The target was an integrase from Spirochaetota, possibly a single domain of it, with the sequence: MSAIETMLQNEYKRLYHRVTLLKEECFQRPKGSLAVKKRGNGSYMYLVKRENGKVVTEYIGKSGAWKAKGVEAKILERRRYEAELKEAEGQIMKLRKMMKASGVFFIEPSR

The starting antibody Fv, numbered sequentially along each chain, was: VH: EVQLQQSGAELVKAGASVKLSCPASGLSVTDLYSHWVKQRPEQGLEWIGRIDPKKGDTKFDPKFQGKATITADTSSNTAYLQLSSLTSEDTAVYYCARELFGYFFYWGQGTTLTVSS VL: DIQMTQSSSSFSVSLGDRVTITCKATEDVFIFLAWYQQKPGSAPRLLISGTGYRRTGVPSRFSGSGSGKDYTLSITSLQTEDVATYYCQQLLYYPWTFGGGTKLEIK

Computed backbone of the complex, before any changes:
């Protein structure tokens, strides 16, 4: 195996494992949108998500409370990881095209 | 939060069959492949097999072919391991695990199976 | 089947030690190798995927390396909470076999 083939395979494996870790980071965090409803003197936060094809709304707490802040932070973290994942998946797609054009094979885990 | 809450301990007579369950919360049973792992007392870990919950196809270590059956039920969000013709060699802790992109990120707490004569 | 061999079944260690645990495969597993920590009464915990990729929340004193058939897990500055059994696993070719485990014991 040539040095260039080794370098391409190592970069592919690096991206493959980065995608794996980013998927785990996304998976551990809540998915959905935040909605705020004003009622009287307060603002109340809800998580709007899709479960089994249906829109489900879950009350989180008063806007600004520690519980609501915690959930909001994790949703924003998930969105950050989703953006990184999309970028990494684009990079792995480009690398696959380069490897195919160069006749380099790659190894993936059994699925 | 992903949790795999395996069924409780089982005491079963030799020659019988048992079905162990691994209900999941925080993920759908169809999201990730389900794997089963055996650990006998003071022994190492043994991979039993896995199921693709969408297609229902399975893979097994040859040592467990004919001994183990793996199924998944989307309506109950649960993966199952059935063991037949139990012997003392089947006395072990059985773990379920979920594979994310080829690695076991999520594990159940284990189910202890004791096979009595 | 690919056999995974951890050459030592146990180590007697002291706090603060550097410990190296080895794992040898009968075939090239192309870095598709994981390391797990298991404490008595608990499920295994994934520490490292892809030979050297630490899972989030795993202390930096854990590191992995290797290629081909030969892989290692290193623990620097051993802590009391690191006393456990460590397993390697190849995840390239079915069946996805584990090593026999290496138990760390305090001297």
């Amino acid at each position: 195996m040539s040095a260039i083939e080794t370098m391409l395979q190592n970069e592919y494996k690096r991206l493959y494992h980065r995608v794996t870790l980013l998927k785990e980071e996304c998976f551990q965090r809540p998915k959905g949108s935040l909605a705020v409803k004003k009622r009287g003197n307060g603002s109340y936060m809800y998580l709007v998500k899709r479960e089994n094809g249906k829109v489900v709304t879950e009350y989180i707490g008063k806007s600004g409370a520690w519980k609501a802040k915690g959930v909001e932070a994790k949703i924003l973290e998930r969105r950050r990881y989703e953006a990184e994942l999309k970028e990494a998946e684009g990079q792995i797609m480009k690398l696959r095209k380069m490897m195919k054009a160069s006749g380099v094979f790659f190894i993936e885990p059994s699925r | 939060e992903v949790q795999l809450q395996q069924s409780g301990a089982e005491l079963v007579k030799a020659g019988a069959s048992v079905k162990l369950s691994c209900p999941a919360s925080g993920l759908s049973v169809t999201d990730l492949y389900s794997h089963w792992v055996k650990q006998r007392p003071e022994q190492g870990l043994e991979w039993i097999g896995r199921i693709d919950p969408k297609k229902g196809d399975t893979k097994f270590d040859p040592k467990f072919q004919g001994k183990a059956t793996i199924t998944a039920d989307t309506s109950s969000n649960t993966a199952y391991l059935q063991l037949s013709s139990l012997t003392s060699e089947d006395t072990a802790v059985y773990y379920c695990a979920r594979e994310l992109f080829g690695y076991f990120f999520y594990w159940g707490q284990g189910t202890t199976l004791t096979v009595s004569s | 089947d690919i056999q995974m061999t951890q050459s030592s079944s146990s180590f007697s260690v002291s706090l603060g030690d550097r410990v190296t645990i080895t794992c040898k495969a009968t075939e090239d597993v192309f870095i598709f190798l994981a390391w797990y920590q298991q404490k008595p009464g608990s499920a295994p915990r994934l520490l490292i995927s892809g030979t050297g990729y630490r899972r989030t929340g795993v202390p930096s004193r854990f590191s992995g390396s290797g290629s081909g058939k030969d892989y290692t897990l290193s623990i620097t500055s051993l802590q009391t909470e690191d006393v456990a059994t460590y397993y390697c696993q190849q995840l390239l070719y079915y069946p996805w076999t584990f090593g026999g485990g290496t138990k760390l014991e305090i001297k």

All structures and binding outcomes described here were computational predictions, and none was measured.

The first mutant combined heavy Y33T with light F32L, and the modelled interface deteriorated sharply. Neither aromatic residue had made a consistent target contact, and the mutant could not be placed reliably, so the contacts did not explain the loss.

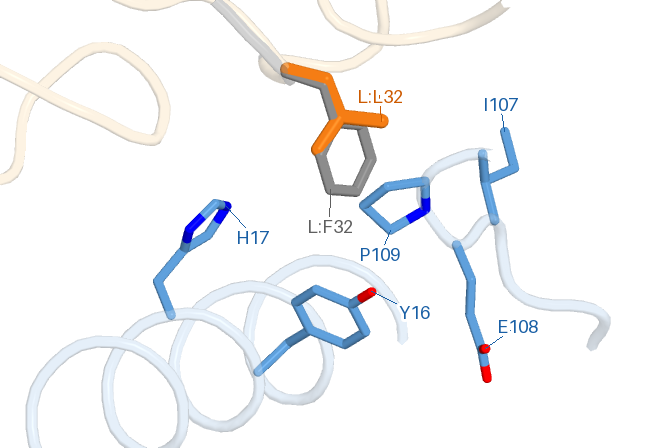
Light F32L is overlaid on the earlier pose near target Y16, H17 and P109, with the old side chain gray, the new one orange and the target residues blue. Here and below, any dashes link polar atoms that lie close in one sampled model; the text follows the consensus of the predictions, so the two can differ.

Heavy G26I with heavy L27N was predicted to bind much more weakly than the starting design. Neither CDR-H1 position had steadily engaged the target, and no dependable binding arrangement emerged to suggest a cause.

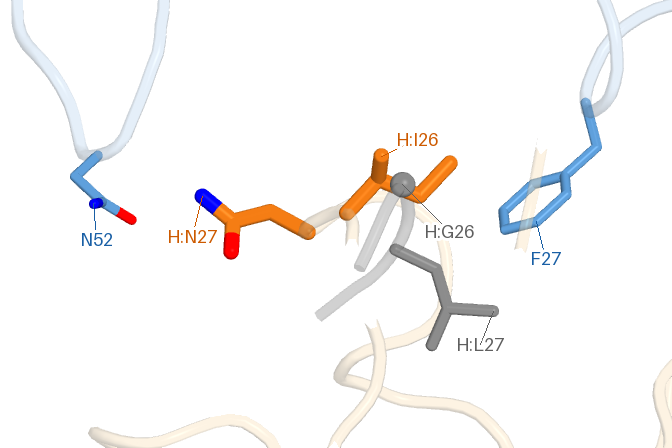
Heavy G26I and L27N are overlaid on the earlier pose near target F27 and N52.

Exchanging two CDR-H3 neighbours through heavy L100F and F101L also made the modelled interface deteriorate greatly. Neither original residue had a persistent target partner, and the mutant's placement was uncertain. Since the loop's composition was unchanged, the order of its side chains presumably mattered.

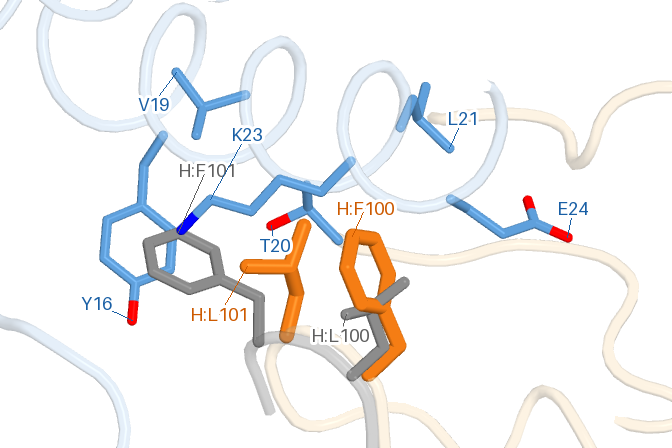
Heavy L100F and F101L are overlaid on the earlier pose beside target Y16, T20, K23 and E24.

Paired instead with light Y94F in CDR-L3, heavy L100F gave weaker predicted binding. With no stable contacts at either position beforehand and no trustworthy pose afterwards, the cause remained unclear.

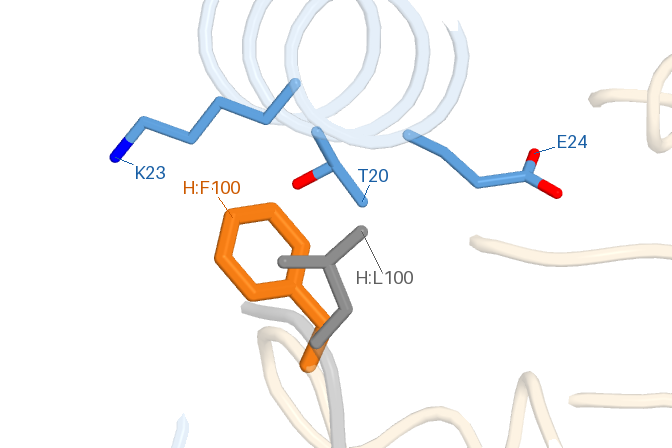
Heavy L100F is overlaid on the earlier pose beside target T20, K23 and E24.

A mutant carrying heavy F101Y, heavy F105K and light Y93S was predicted to bind far more weakly, leaving the starting design in place. Heavy F105 had rested against target L21, and a charged lysine may have suited that hydrophobic partner poorly. The mutant's orientation was unresolved, however, and no single substitution could be blamed.

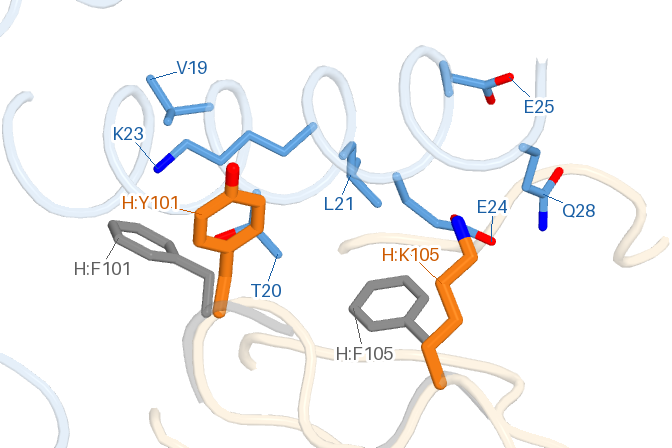
Heavy F101Y and F105K are overlaid on the earlier pose near target L21, K23, E24 and E25.

With heavy G102Y and light T51I, the modelled interface improved. The glycine had made no lasting contact, whereas heavy Y102 lay against target Y16, P109 and R111; light position 51 had no regular partner before or after. The antibody also shifted, bringing heavy L100 onto target F27 and heavy F101 onto target V19, while heavy R50 hydrogen-bonded to the backbone of target R111. The added aromatic surface plausibly helped, although it was not tested alone. Both substitutions were carried forward.

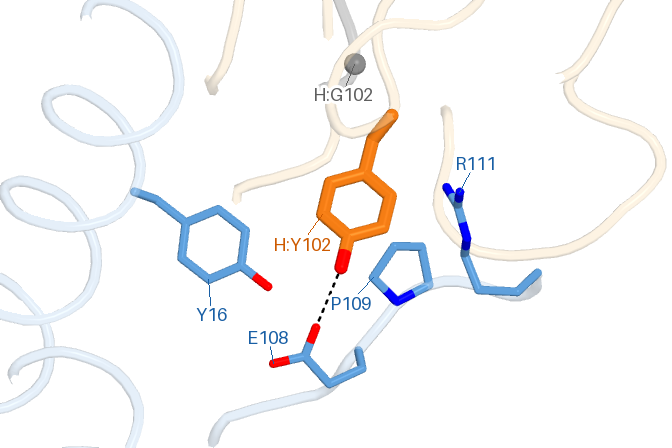
Heavy G102Y is shown with target Y16, E108, P109 and R111.

Heavy L100F, heavy Y102N and light G50F together weakened predicted binding relative to this new best design so far. The antibody adopted a different pose, in which heavy position 100 exchanged target K23, E24 and F27 for L21, and heavy N102 hydrogen-bonded to target R29 and K74. Light F50 met target Q28, whereas the glycine had grazed target H17. These contacts apparently did not compensate for the former CDR-H3 packing.

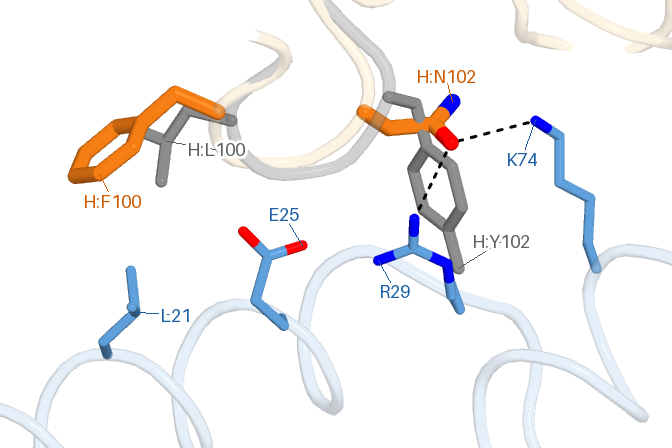
Heavy Y102N and L100F are shown near target L21, E25, R29 and K74, with the old binder overlaid on the new pose.

The modelled interface deteriorated severely with heavy F101D and light Y53N. Heavy F101 had lain along target Y16, V19, T20 and K23, and light Y53 against target H17. The mutant had no reliable pose, perhaps because two short polar side chains could not replace the packing of two rings.

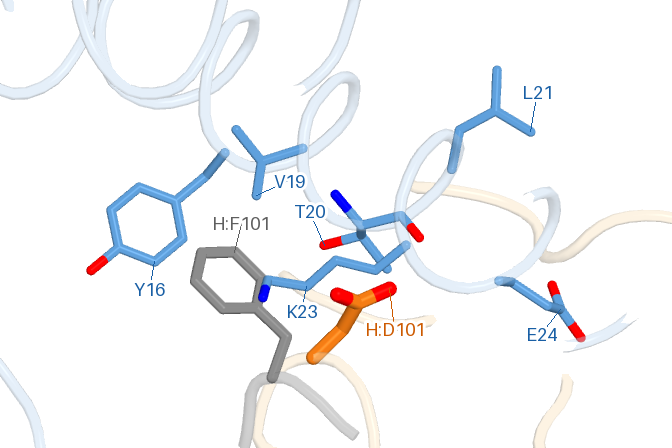
Heavy F101D is overlaid on the earlier pose beside target Y16, V19, T20 and K23.

Weaker binding was also predicted for heavy S28L, heavy Y106F and light L92Y. Heavy L28 brushed target R50, heavy F106 engaged target F27 more fully, and light Y92 traded packing against target I107 for a hydrogen bond to its backbone. These local changes offered little explanation, although light F30 lost its contact with target Y12, which may have contributed.

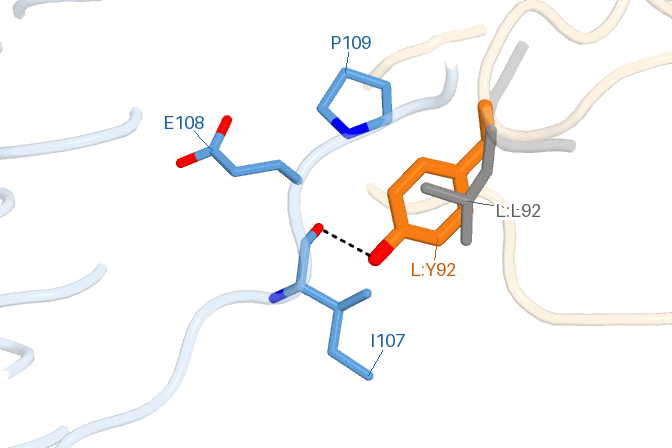
Light L92Y is shown with target I107, E108 and P109.

The mutant bearing heavy D31K, heavy E99K and light Y93S was predicted to bind more tightly and became the best design so far. Neither lysine held a target contact, the salt bridge from heavy E99 to target R111 disappeared, and light S93 only skimmed target S110 where the tyrosine had packed against target I107. As the pose shifted, heavy Y33 and R50 also released target R111, and heavy L100 left target K23. In exchange, heavy F101 gained target E24 and F27, and heavy Y102 gained target T20. The benefit may therefore have come from reseating CDR-H3 on the helix.

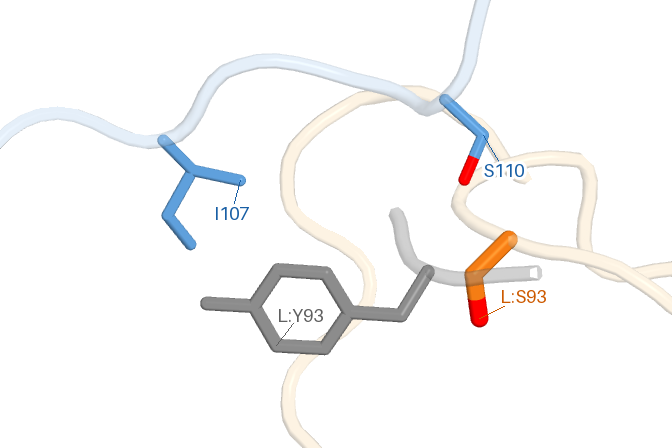
Light Y93S is shown with target I107 and S110.

Light S49T, Y53E and L92F caused a large deterioration in the modelled interface. Light E53 still met target H17 and L21, which light T49 now grazed, and light F92 retained target I107, P109 and S110. Elsewhere, heavy Y103 gained target H17, but heavy F101 lost target F27 and light F30 lost target Y12 and K13. Those losses, or a carboxylate placed beside a leucine, could have been responsible.

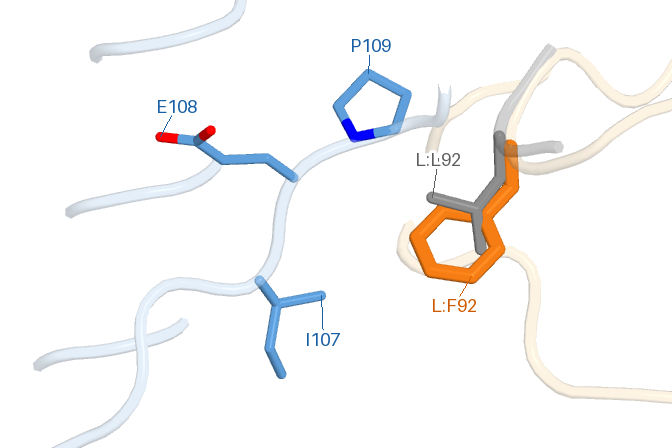
Light L92F is shown near target I107, E108 and P109, with the old binder overlaid on the new pose.

Heavy F101H with light L92T was predicted to bind more weakly. Phenylalanine had spanned target K23, E24 and F27, whereas the smaller, more polar histidine scarcely reached K23. Light T92 kept target I107 but gave up P109 and S110. Despite some new packing elsewhere, target Y16 lost its hydrogen bond to heavy Y102 and its contact with light F30, and target H17 lost light I31, suggesting a looser hold on the helix.

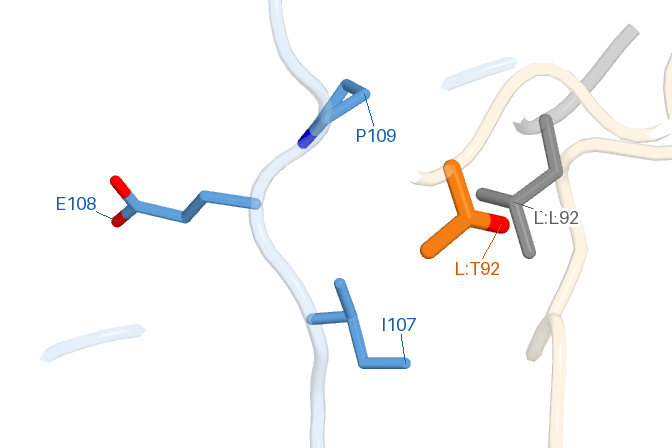
Light L92T is shown with target I107, E108 and P109.

Predicted binding fell steeply with heavy L32F and light R55S. Heavy position 32 contacted target F27 with either side chain, but serine could not reproduce the salt bridge from light R55 to target E24. Losing this charge pair was a likely cause, although heavy Y102 also left target T20 and light F30 left target Y16. Additional packing around target F27 and R111 did not rescue the mutant.

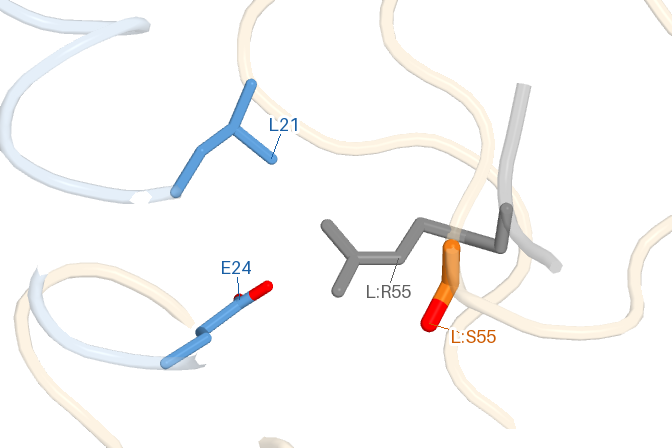
Light R55S is shown with target L21 and E24.

Heavy Y33D, heavy F101Y and light W96Y improved the modelled interface, and all three were retained. Heavy position 33 had no steady partner in either form, heavy Y101 kept target K23 and E24 but not F27, and light Y96 touched target S110 more lightly than the tryptophan had. The contacts did not account for the gain.

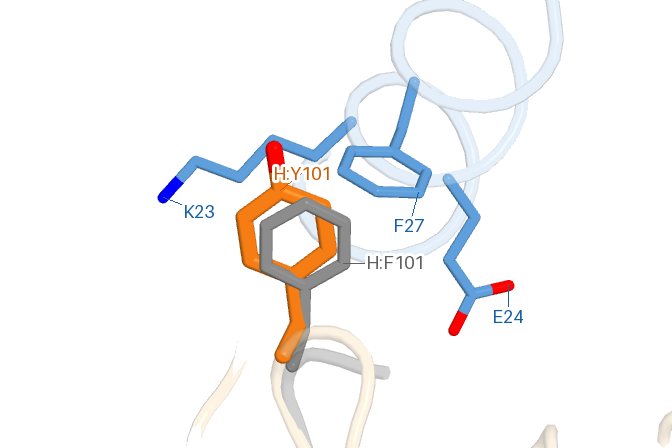
Heavy F101Y is shown with target K23, E24 and F27.

When heavy L27I, heavy Y106T and light G50Q were added, the modelled interface deteriorated. Heavy I27 preserved the contact with target F27, while heavy T106 lost a marginal one. Light Q50 hydrogen-bonded to target H17, which glycine had hardly reached, and packed against target T20. Further hydrogen bonds formed elsewhere, but heavy F105 separated from target E24 and light Y94 from target R111. The new polar contacts may have been worth less than the packing lost.

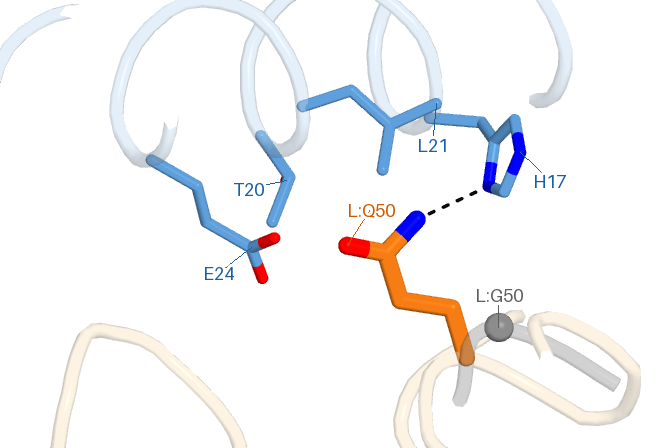
Light G50Q is shown with target H17, T20, L21 and E24.

Heavy D57E with light L92K was predicted to bind more tightly than the best design so far, and both substitutions were kept. Neither acid at heavy position 57 engaged the target consistently. Light L92 had packed against target I107 and P109 and shared a backbone hydrogen bond with target S110, none of which lysine maintained. Heavy Y102 and light F32 also left target P109, and light Y94 left target S110. These losses did not explain the improvement, but suggested that much of the contact with this loop was dispensable.

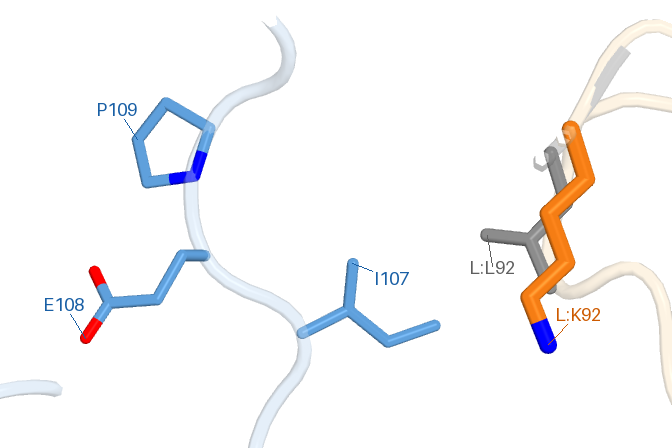
Light L92K is shown with target I107, E108 and P109.

This mutant was the best design overall, with a confidently modelled interface and much tighter predicted binding than the starting antibody. Its sequence was: VH: EVQLQQSGAELVKAGASVKLSCPASGLSVTKLDSHWVKQRPEQGLEWIGRIDPKKGETKFDPKFQGKATITADTSSNTAYLQLSSLTSEDTAVYYCARKLYYYFFYWGQGTTLTVSS VL: DIQMTQSSSSFSVSLGDRVTITCKATEDVFIFLAWYQQKPGSAPRLLISGIGYRRTGVPSRFSGSGSGKDYTLSITSLQTEDVATYYCQQLKSYPYTFGGGTKLEIK

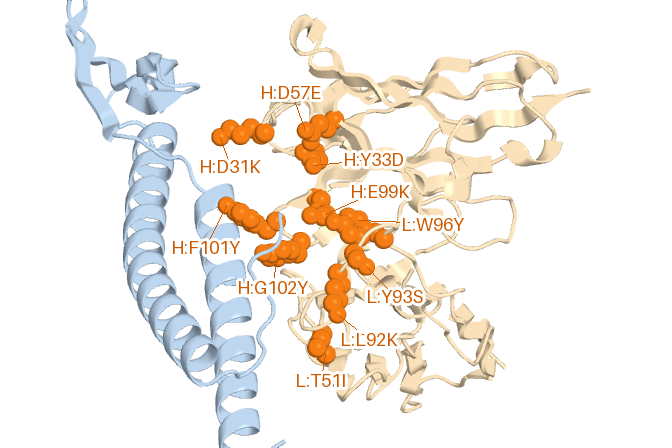
The whole final complex is shown with the target pale blue, the binder pale orange and the side chains that differ from the start as orange spheres.

Taken together, the predictions favored a binder that covered the target's helical surface from Y12 to F27 with aromatic and aliphatic side chains. In CDR-H3, heavy Y102 packed against target Y16 and T20 and hydrogen-bonded to Y16, a phenylalanine or tyrosine at heavy 101 covered target K23 and E24, and heavy F105 lay against target E24. Heavy L27, L32 and L100 gathered around target F27. Light F30, I31 and F32 formed a hydrophobic patch around target Y16, light Y53 covered target H17 and L21, and light R55 supplied a positive charge opposite target E24.

The predictions disfavored mutants that put smaller polar residues at heavy 101, heavy 102 or light 53, removed the arginine at light 55, or enlarged light G50, although each of these changes was made alongside others. Contacts with target P109 to R111 could be surrendered, and extra hydrogen bonds brought no net predicted benefit when established packing on the helix was lost.